# Tuning a nanobody against a streptococcal PH domain-containing protein

The target is a PH domain-containing protein from Streptococcus, or possibly one domain of it: MKEQLKLAPKENQPVRKHRTVFTSTKGLIRKQKWVVLDIDEYGMTYRSKPGYKGEMFSSMYIVLQEIKIDERSFTLTIKKNDHEVYVIDLKKLDGDLWSNFQIIKEKITSFAGNKLRN

The starting nanobody, numbered sequentially rather than by an antibody scheme: DVQLVESGGGLVQPGGSLRLSCAASGFTFSNYSMGWFRQAPGKEREFIGAISRRGNRTFYAVSEWGRFTISRDNSKNTLYLQMNSLRPEDTAVYYCAAFLINRGTGEAKEEYWGQGTLVTVSS

This is the structural model for those sequences.
Amino acid sequence: MKEQLKLAPKENQPVRKHRTVFTSTKGLIRKQKWVVLDIDEYGMTYRSKPGYKGEMFSSMYIVLQEIKIDERSFTLTIKKNDHEVYVIDLKKLDGDLWSNFQIIKEKITSFAGNKLRN
Amino acid sequence: DVQLVESGGGLVQPGGSLRLSCAASGFTFSNYSMGWFRQAPGKEREFIGAISRRGNRTFYAVSEWGRFTISRDNSKNTLYLQMNSLRPEDTAVYYCAAFLINRGTGEAKEEYWGQGTLVTVSS
């Protein structure tokens, strides 16, 4: 049985009713489900690959410059500053692509609409 | 007057640990989200991590993933940063910041910054 590393101590909190997570089983050697995108009222966390730390993003909305949502390519672009831009491919998420896109769009608009750009 | 005062910086050898504190006064601490930032010489200020008002949501920059832990004690009006497995590239002035968030906007109504505490990681 493989032991999992424990999360940071403060992650054991009451259920957050606004939290929404999106997972993927794509690109996995072992077909293990992993969290790609974790959105709530404070911010978001994104992981581009399972178990790989080099492509992770995590931040509150207040430190972001810009968020773009592209309906044609189903991508979410997060600009932290001129040198840190993350492009999130929503097509790799488990579940219905259109449903996932609409939920993500609604959540970002509700939580951080002032950061949205065309 | 609003004050954020960082402490706990100093000289530490690579592989060592430090715990930074940020003492807050002049505002209702439990209403603010808190963040840690750092700035190395000749570089832009870098986001380290953040914690929600109640401490139930934390965010960490990729560069220190797994090495740093953010916590807060609202009864003591204090924010903490536990730094482990320190490296020379962690050498910087570390700042705490407080944000009063506008609900549903992703922007802060109020934003306060500390003066910083120097962390030097060197043999």

All structures and binding outcomes described here come from computation, and none has been measured.

## 1. I51V+G106S

I51V+G106S is predicted to be harmless but brings no gain, so the starting nanobody remains the parent sequence. In CDR2, Ile51 only grazes target Met60, and valine makes no lasting contact. In CDR3, Gly106 forms backbone hydrogen bonds with target Ile62 and Phe111, whereas serine lies against target Tyr61 and Ala112 and hydrogen-bonds to Asn114. The pose shifts, binder Arg57 loses its hydrogen bond to target Thr45, and binder Glu44 nears the like-charged target Asp82. Gains and losses may cancel.

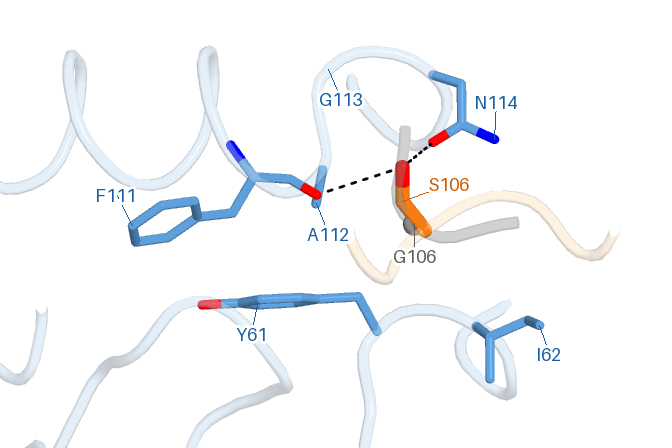
G106S near target Tyr61, Ile62, Phe111 and Asn114, with the old side chain gray, the new one orange and target residues blue. These views use one predicted model apiece and draw its polar contacts as dashes; the text follows the consensus of the predictions, so the two can differ.

## 2. F59N+E107Q

The predicted effect of F59N+E107Q is strongly negative. Binder Phe59 covers target Tyr42, Gly43, Met44, Ser58, Ser59 and Met60, while binder Glu107 rests on target Asn114. The new design cannot be placed reliably. A small, polar asparagine probably cannot replace such a broad aromatic contact, although this pair does not separate the two substitutions.

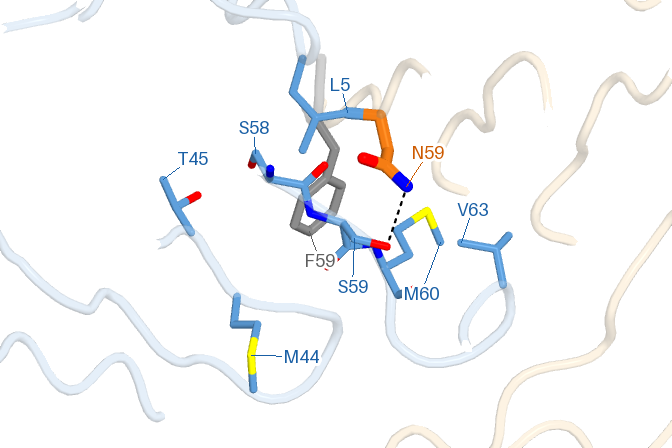
F59N near target Met44, Ser58, Ser59 and Met60.

## 3. A108I

With A108I, predicted affinity decreases sharply. Ala108 in CDR3 just brushes target Ile62, and the isoleucine design has no dependable binding mode. The branched side chain may crowd the loop, but so light a contact does not explain the loss.

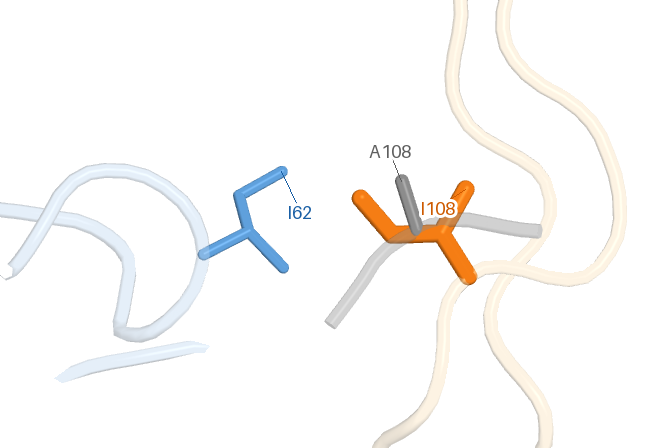
A108I beside target Ile62.

## 4. S52V+F99L

S52V+F99L is a much poorer predicted binder. In the parent sequence, Ser52 sits against target Tyr42 and Phe99 against target Ile62. With the hydroxyl and the aromatic ring both gone, the pose becomes uncertain, and either change could be responsible.

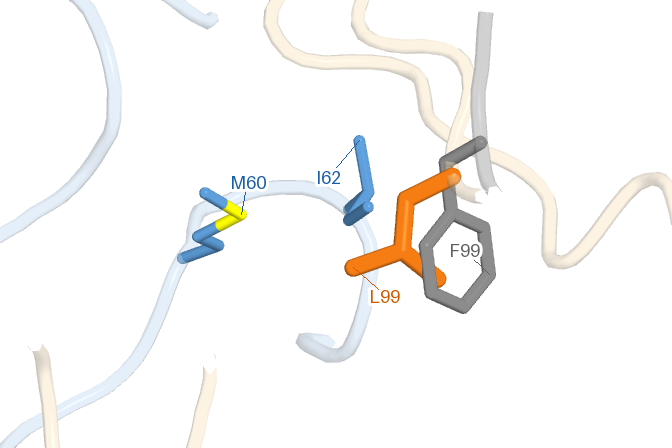
F99L, overlaid on the parent's pose, near target Met60 and Ile62.

## 5. R57K+F99M

R57K+F99M is predicted to be very damaging, and no convincing complex emerges. Binder Arg57 forms salt bridges with target Asp38 and Asp40, hydrogen-bonds to Thr45, and lies against Tyr42 and the like-charged Arg16. Lysine keeps the charge but lacks arginine's flat, multiply hydrogen-bonding tip. Methionine meanwhile replaces the ring facing target Ile62, so the cause is ambiguous.

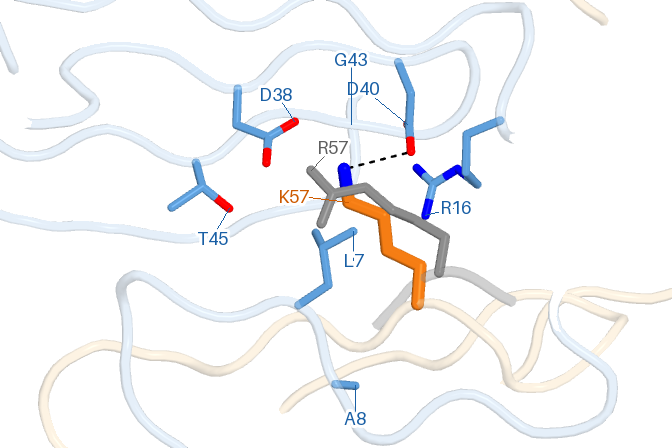
R57K near target Arg16, Asp38, Asp40 and Thr45.

## 6. R57N

On its own, R57N is predicted to be severely harmful, leaving no trustworthy pose. Asparagine is short and neutral, so it cannot reproduce the salt bridges to target Asp38 and Asp40. This suggests that binder Arg57 is an anchor whose charge and reach suit this acidic patch.

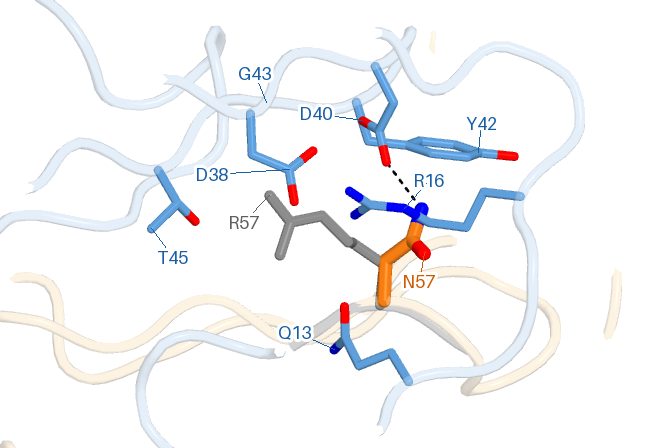
R57N near target Asp38, Asp40, Tyr42 and Thr45.

## 7. R57E+T105Y

Predicted affinity decreases steeply for R57E+T105Y, whose placement is unresolved. Glutamate would face the target's Asp38 and Asp40, where repulsion is likely. Binder Thr105 touches target Asn114 and shares a backbone hydrogen bond with it, which a bulky tyrosine might also disturb.

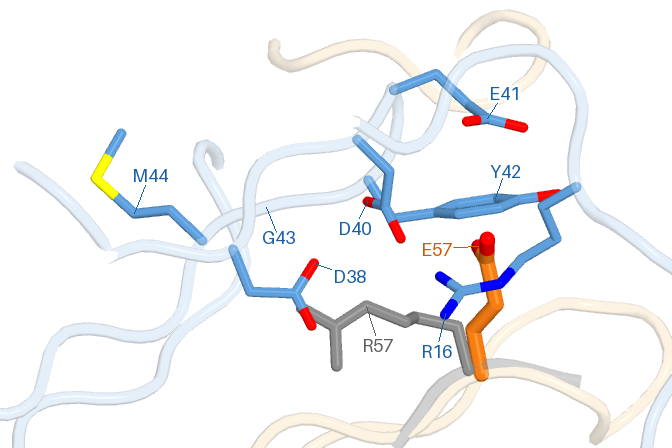
R57E, overlaid on the parent's pose, near target Arg16, Asp38 and Asp40.

## 8. T58H+E107Q

T58H+E107Q is predicted to be tolerated, without benefit, and is not carried forward. Binder position 58 makes no stable target contact with either side chain. At binder position 107, glutamate's contact with target Asn114 gives way to a light touch on Ile62 and Asn114. Tolerance of E107Q here points to F59N as the likelier problem in design 2.

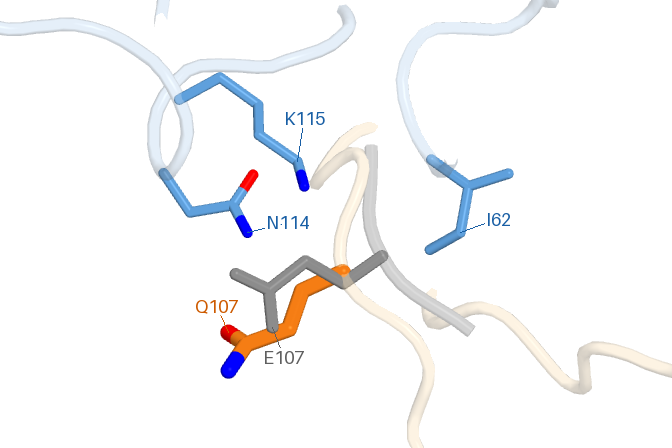
E107Q near target Ile62, Asn114 and Lys115.

## 9. S52F

The predicted effect of S52F is large and negative. The binder's small serine fits against target Tyr42, but phenylalanine yields no reliable pose. A neighboring tyrosine can invite ring stacking, yet there may be too little room for it here.

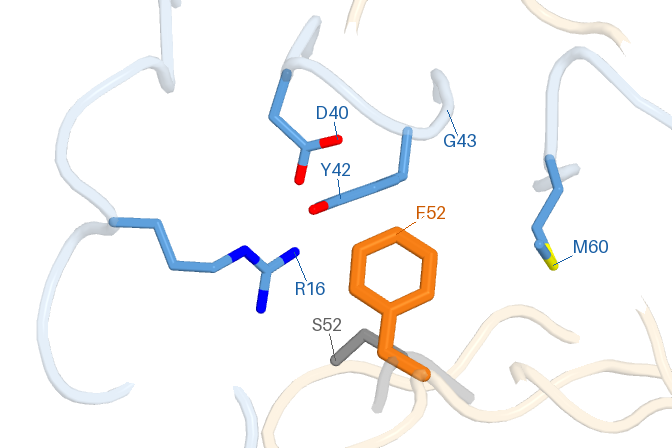
S52F near target Asp40, Tyr42 and Met60.

## 10. S52W

S52W is a far poorer predicted binder too. Tryptophan puts an even larger ring where serine meets target Tyr42, and the complex is again poorly defined, consistent with crowding.

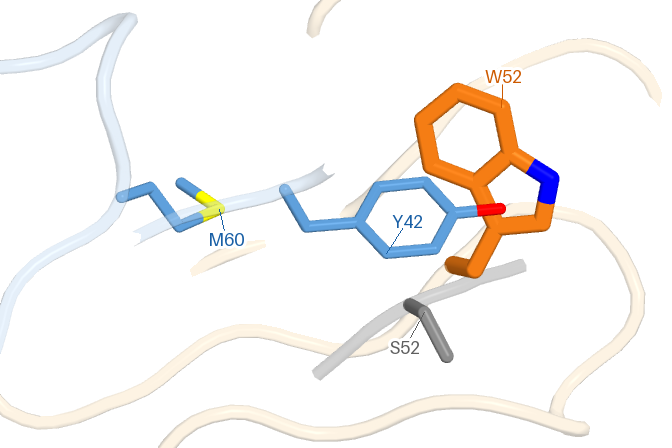
S52W near target Tyr42 and Met60.

## 11. R57E+F59Y

R57E+F59Y is predicted to be highly damaging, with no settled pose. The charge facing the target's aspartates is reversed again, and the ring that covers target Tyr42 and Met60 gains a hydroxyl. Losing binder Arg57 could suffice, so little can be concluded about F59Y.

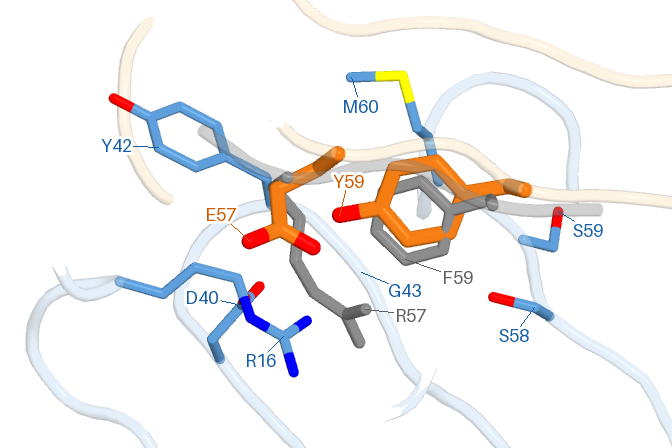
R57E+F59Y near target Arg16, Asp40, Tyr42 and Met60.

## 12. S52Y+T58D

For S52Y+T58D, predicted affinity decreases, and the parent sequence is still the starting one. Binder Tyr52 keeps serine's contact with target Tyr42, while position 58 stays unengaged. The pose shifts: binder Tyr60 gains a backbone hydrogen bond with target Ser58, binder Arg103 forms a salt bridge with target Glu41, and binder Phe47 leaves target Lys80. A ring at position 52 can thus be accommodated, perhaps only through a costly rearrangement.

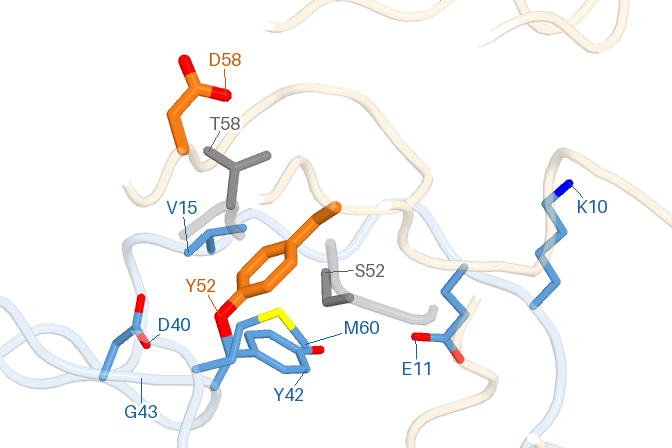
S52Y+T58D near target Asp40, Tyr42 and Met60.

## 13. S52T+N56D

S52T+N56D is predicted to be helpful, and this design becomes the parent sequence. Binder Thr52 stays against target Tyr42, keeping a hydroxyl and adding only a methyl group. Binder Asn56 merely skims target Gln13, Arg16 and Tyr42, whereas aspartate forms a salt bridge with Arg16. The gain comes even though binder Phe47 no longer rests on target Lys80, nor binder Arg57 on target Asp40. Neither substitution can be credited alone.

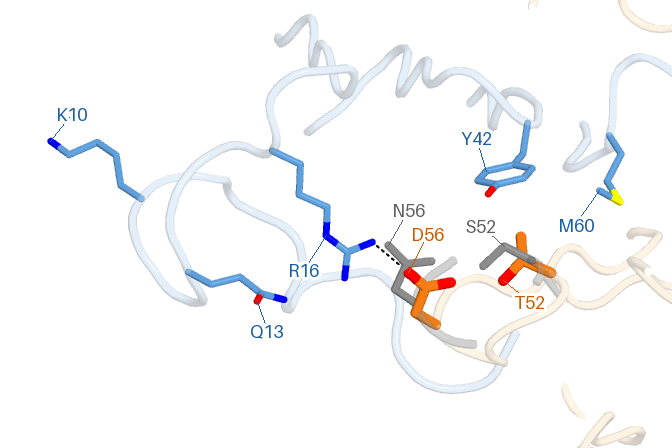
S52T+N56D near target Gln13, Arg16 and Tyr42.

## 14. E107L

Predicted affinity increases with E107L, which joins the parent sequence. Binder Glu107 by now both touches and hydrogen-bonds to target Asn114, and leucine keeps only the packing. The salt bridge from binder Asp56 to target Arg16 also disappears, so the contacts do not explain the improvement. Possibly leucine is less costly to shield from water than a charged glutamate.

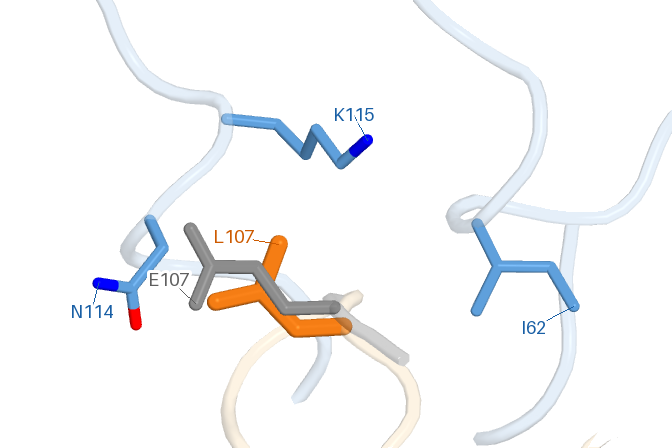
E107L near target Ile62, Asn114 and Lys115.

## 15. R103L

R103L is predicted to be advantageous and is carried forward. Arg103 in CDR3 has no persistent partner, but leucine settles against target Glu41 and Tyr42, and binder Ile101 now reaches Tyr42 as well. A compact hydrophobic side chain seems to suit this aromatic surface better than a long charged one, despite the nearby glutamate.

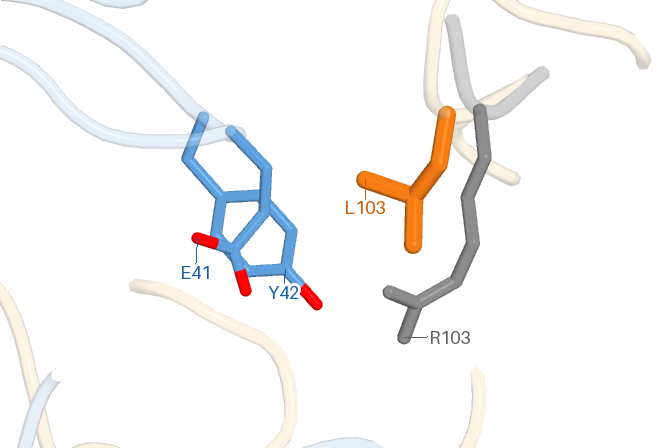
R103L beside target Glu41 and Tyr42.

## 16. D56S+L103I

D56S+L103I leaves predicted affinity about the same, so the parent sequence stands. Binder Ser56 touches target Pro14 as aspartate does, and binder Ile103 keeps leucine's contacts with target Glu41 and Tyr42. Framework Phe37 gains a contact with target Val63. The charge at position 56 appears dispensable in this background.

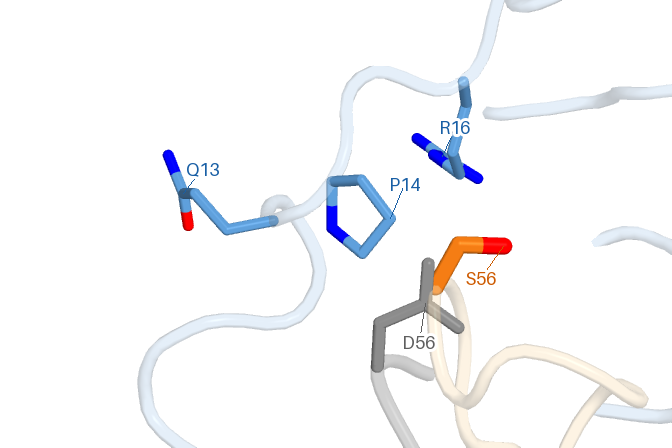
D56S near target Gln13, Pro14 and Arg16.

## 17. I101T

I101T is predicted to be harmful and is dropped. Binder Ile101 nestles against target Tyr42 and Ile62, whereas the smaller, more polar threonine hardly reaches Met60 and Ile62. A new hydrogen bond from the backbone of binder Gly106 to target Lys115 apparently does not repay the lost hydrophobic packing.

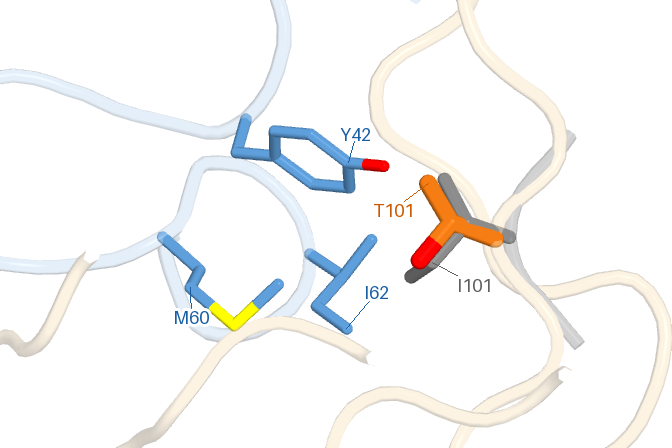
I101T near target Tyr42, Met60 and Ile62.

## What this target wants from a binder

The best overall is design 15, carrying S52T+N56D+R103L+E107L. It is a far better predicted binder than the starting nanobody, with a confidently modelled interface.

Final sequence: DVQLVESGGGLVQPGGSLRLSCAASGFTFSNYSMGWFRQAPGKEREFIGAITRRGDRTFYAVSEWGRFTISRDNSKNTLYLQMNSLRPEDTAVYYCAAFLINLGTGLAKEEYWGQGTLVTVSS

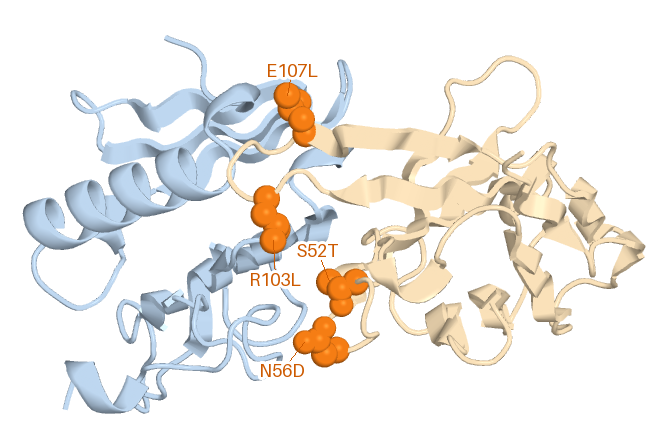
The final complex, with the target pale blue, the binder pale orange and side chains that differ from the start as orange spheres.

In CDR2, the predictions favor Arg57 against target Asp40 and Thr45, and probably an aromatic Phe59 across the surface around target Tyr42 and Met60. Binder position 52 does best with a small hydroxyl-bearing residue, while position 56 is more permissive.

In CDR3, they favor hydrophobic side chains: Phe99 and Ile101 on target Ile62, leucine or isoleucine at 103 beside target Tyr42, and Leu107 on target Asn114. Binder Thr105 and Gly106 add backbone hydrogen bonds around target Phe111. Framework Phe47, Val62 and Trp65 also contact the target, though no design tests them.

The predictions argue against replacing binder Arg57, placing rings at position 52, enlarging Ala108 to isoleucine, or making Ile101 small and polar. Substitutions at Phe59 and Phe99 also look risky, although they appear only in pairs.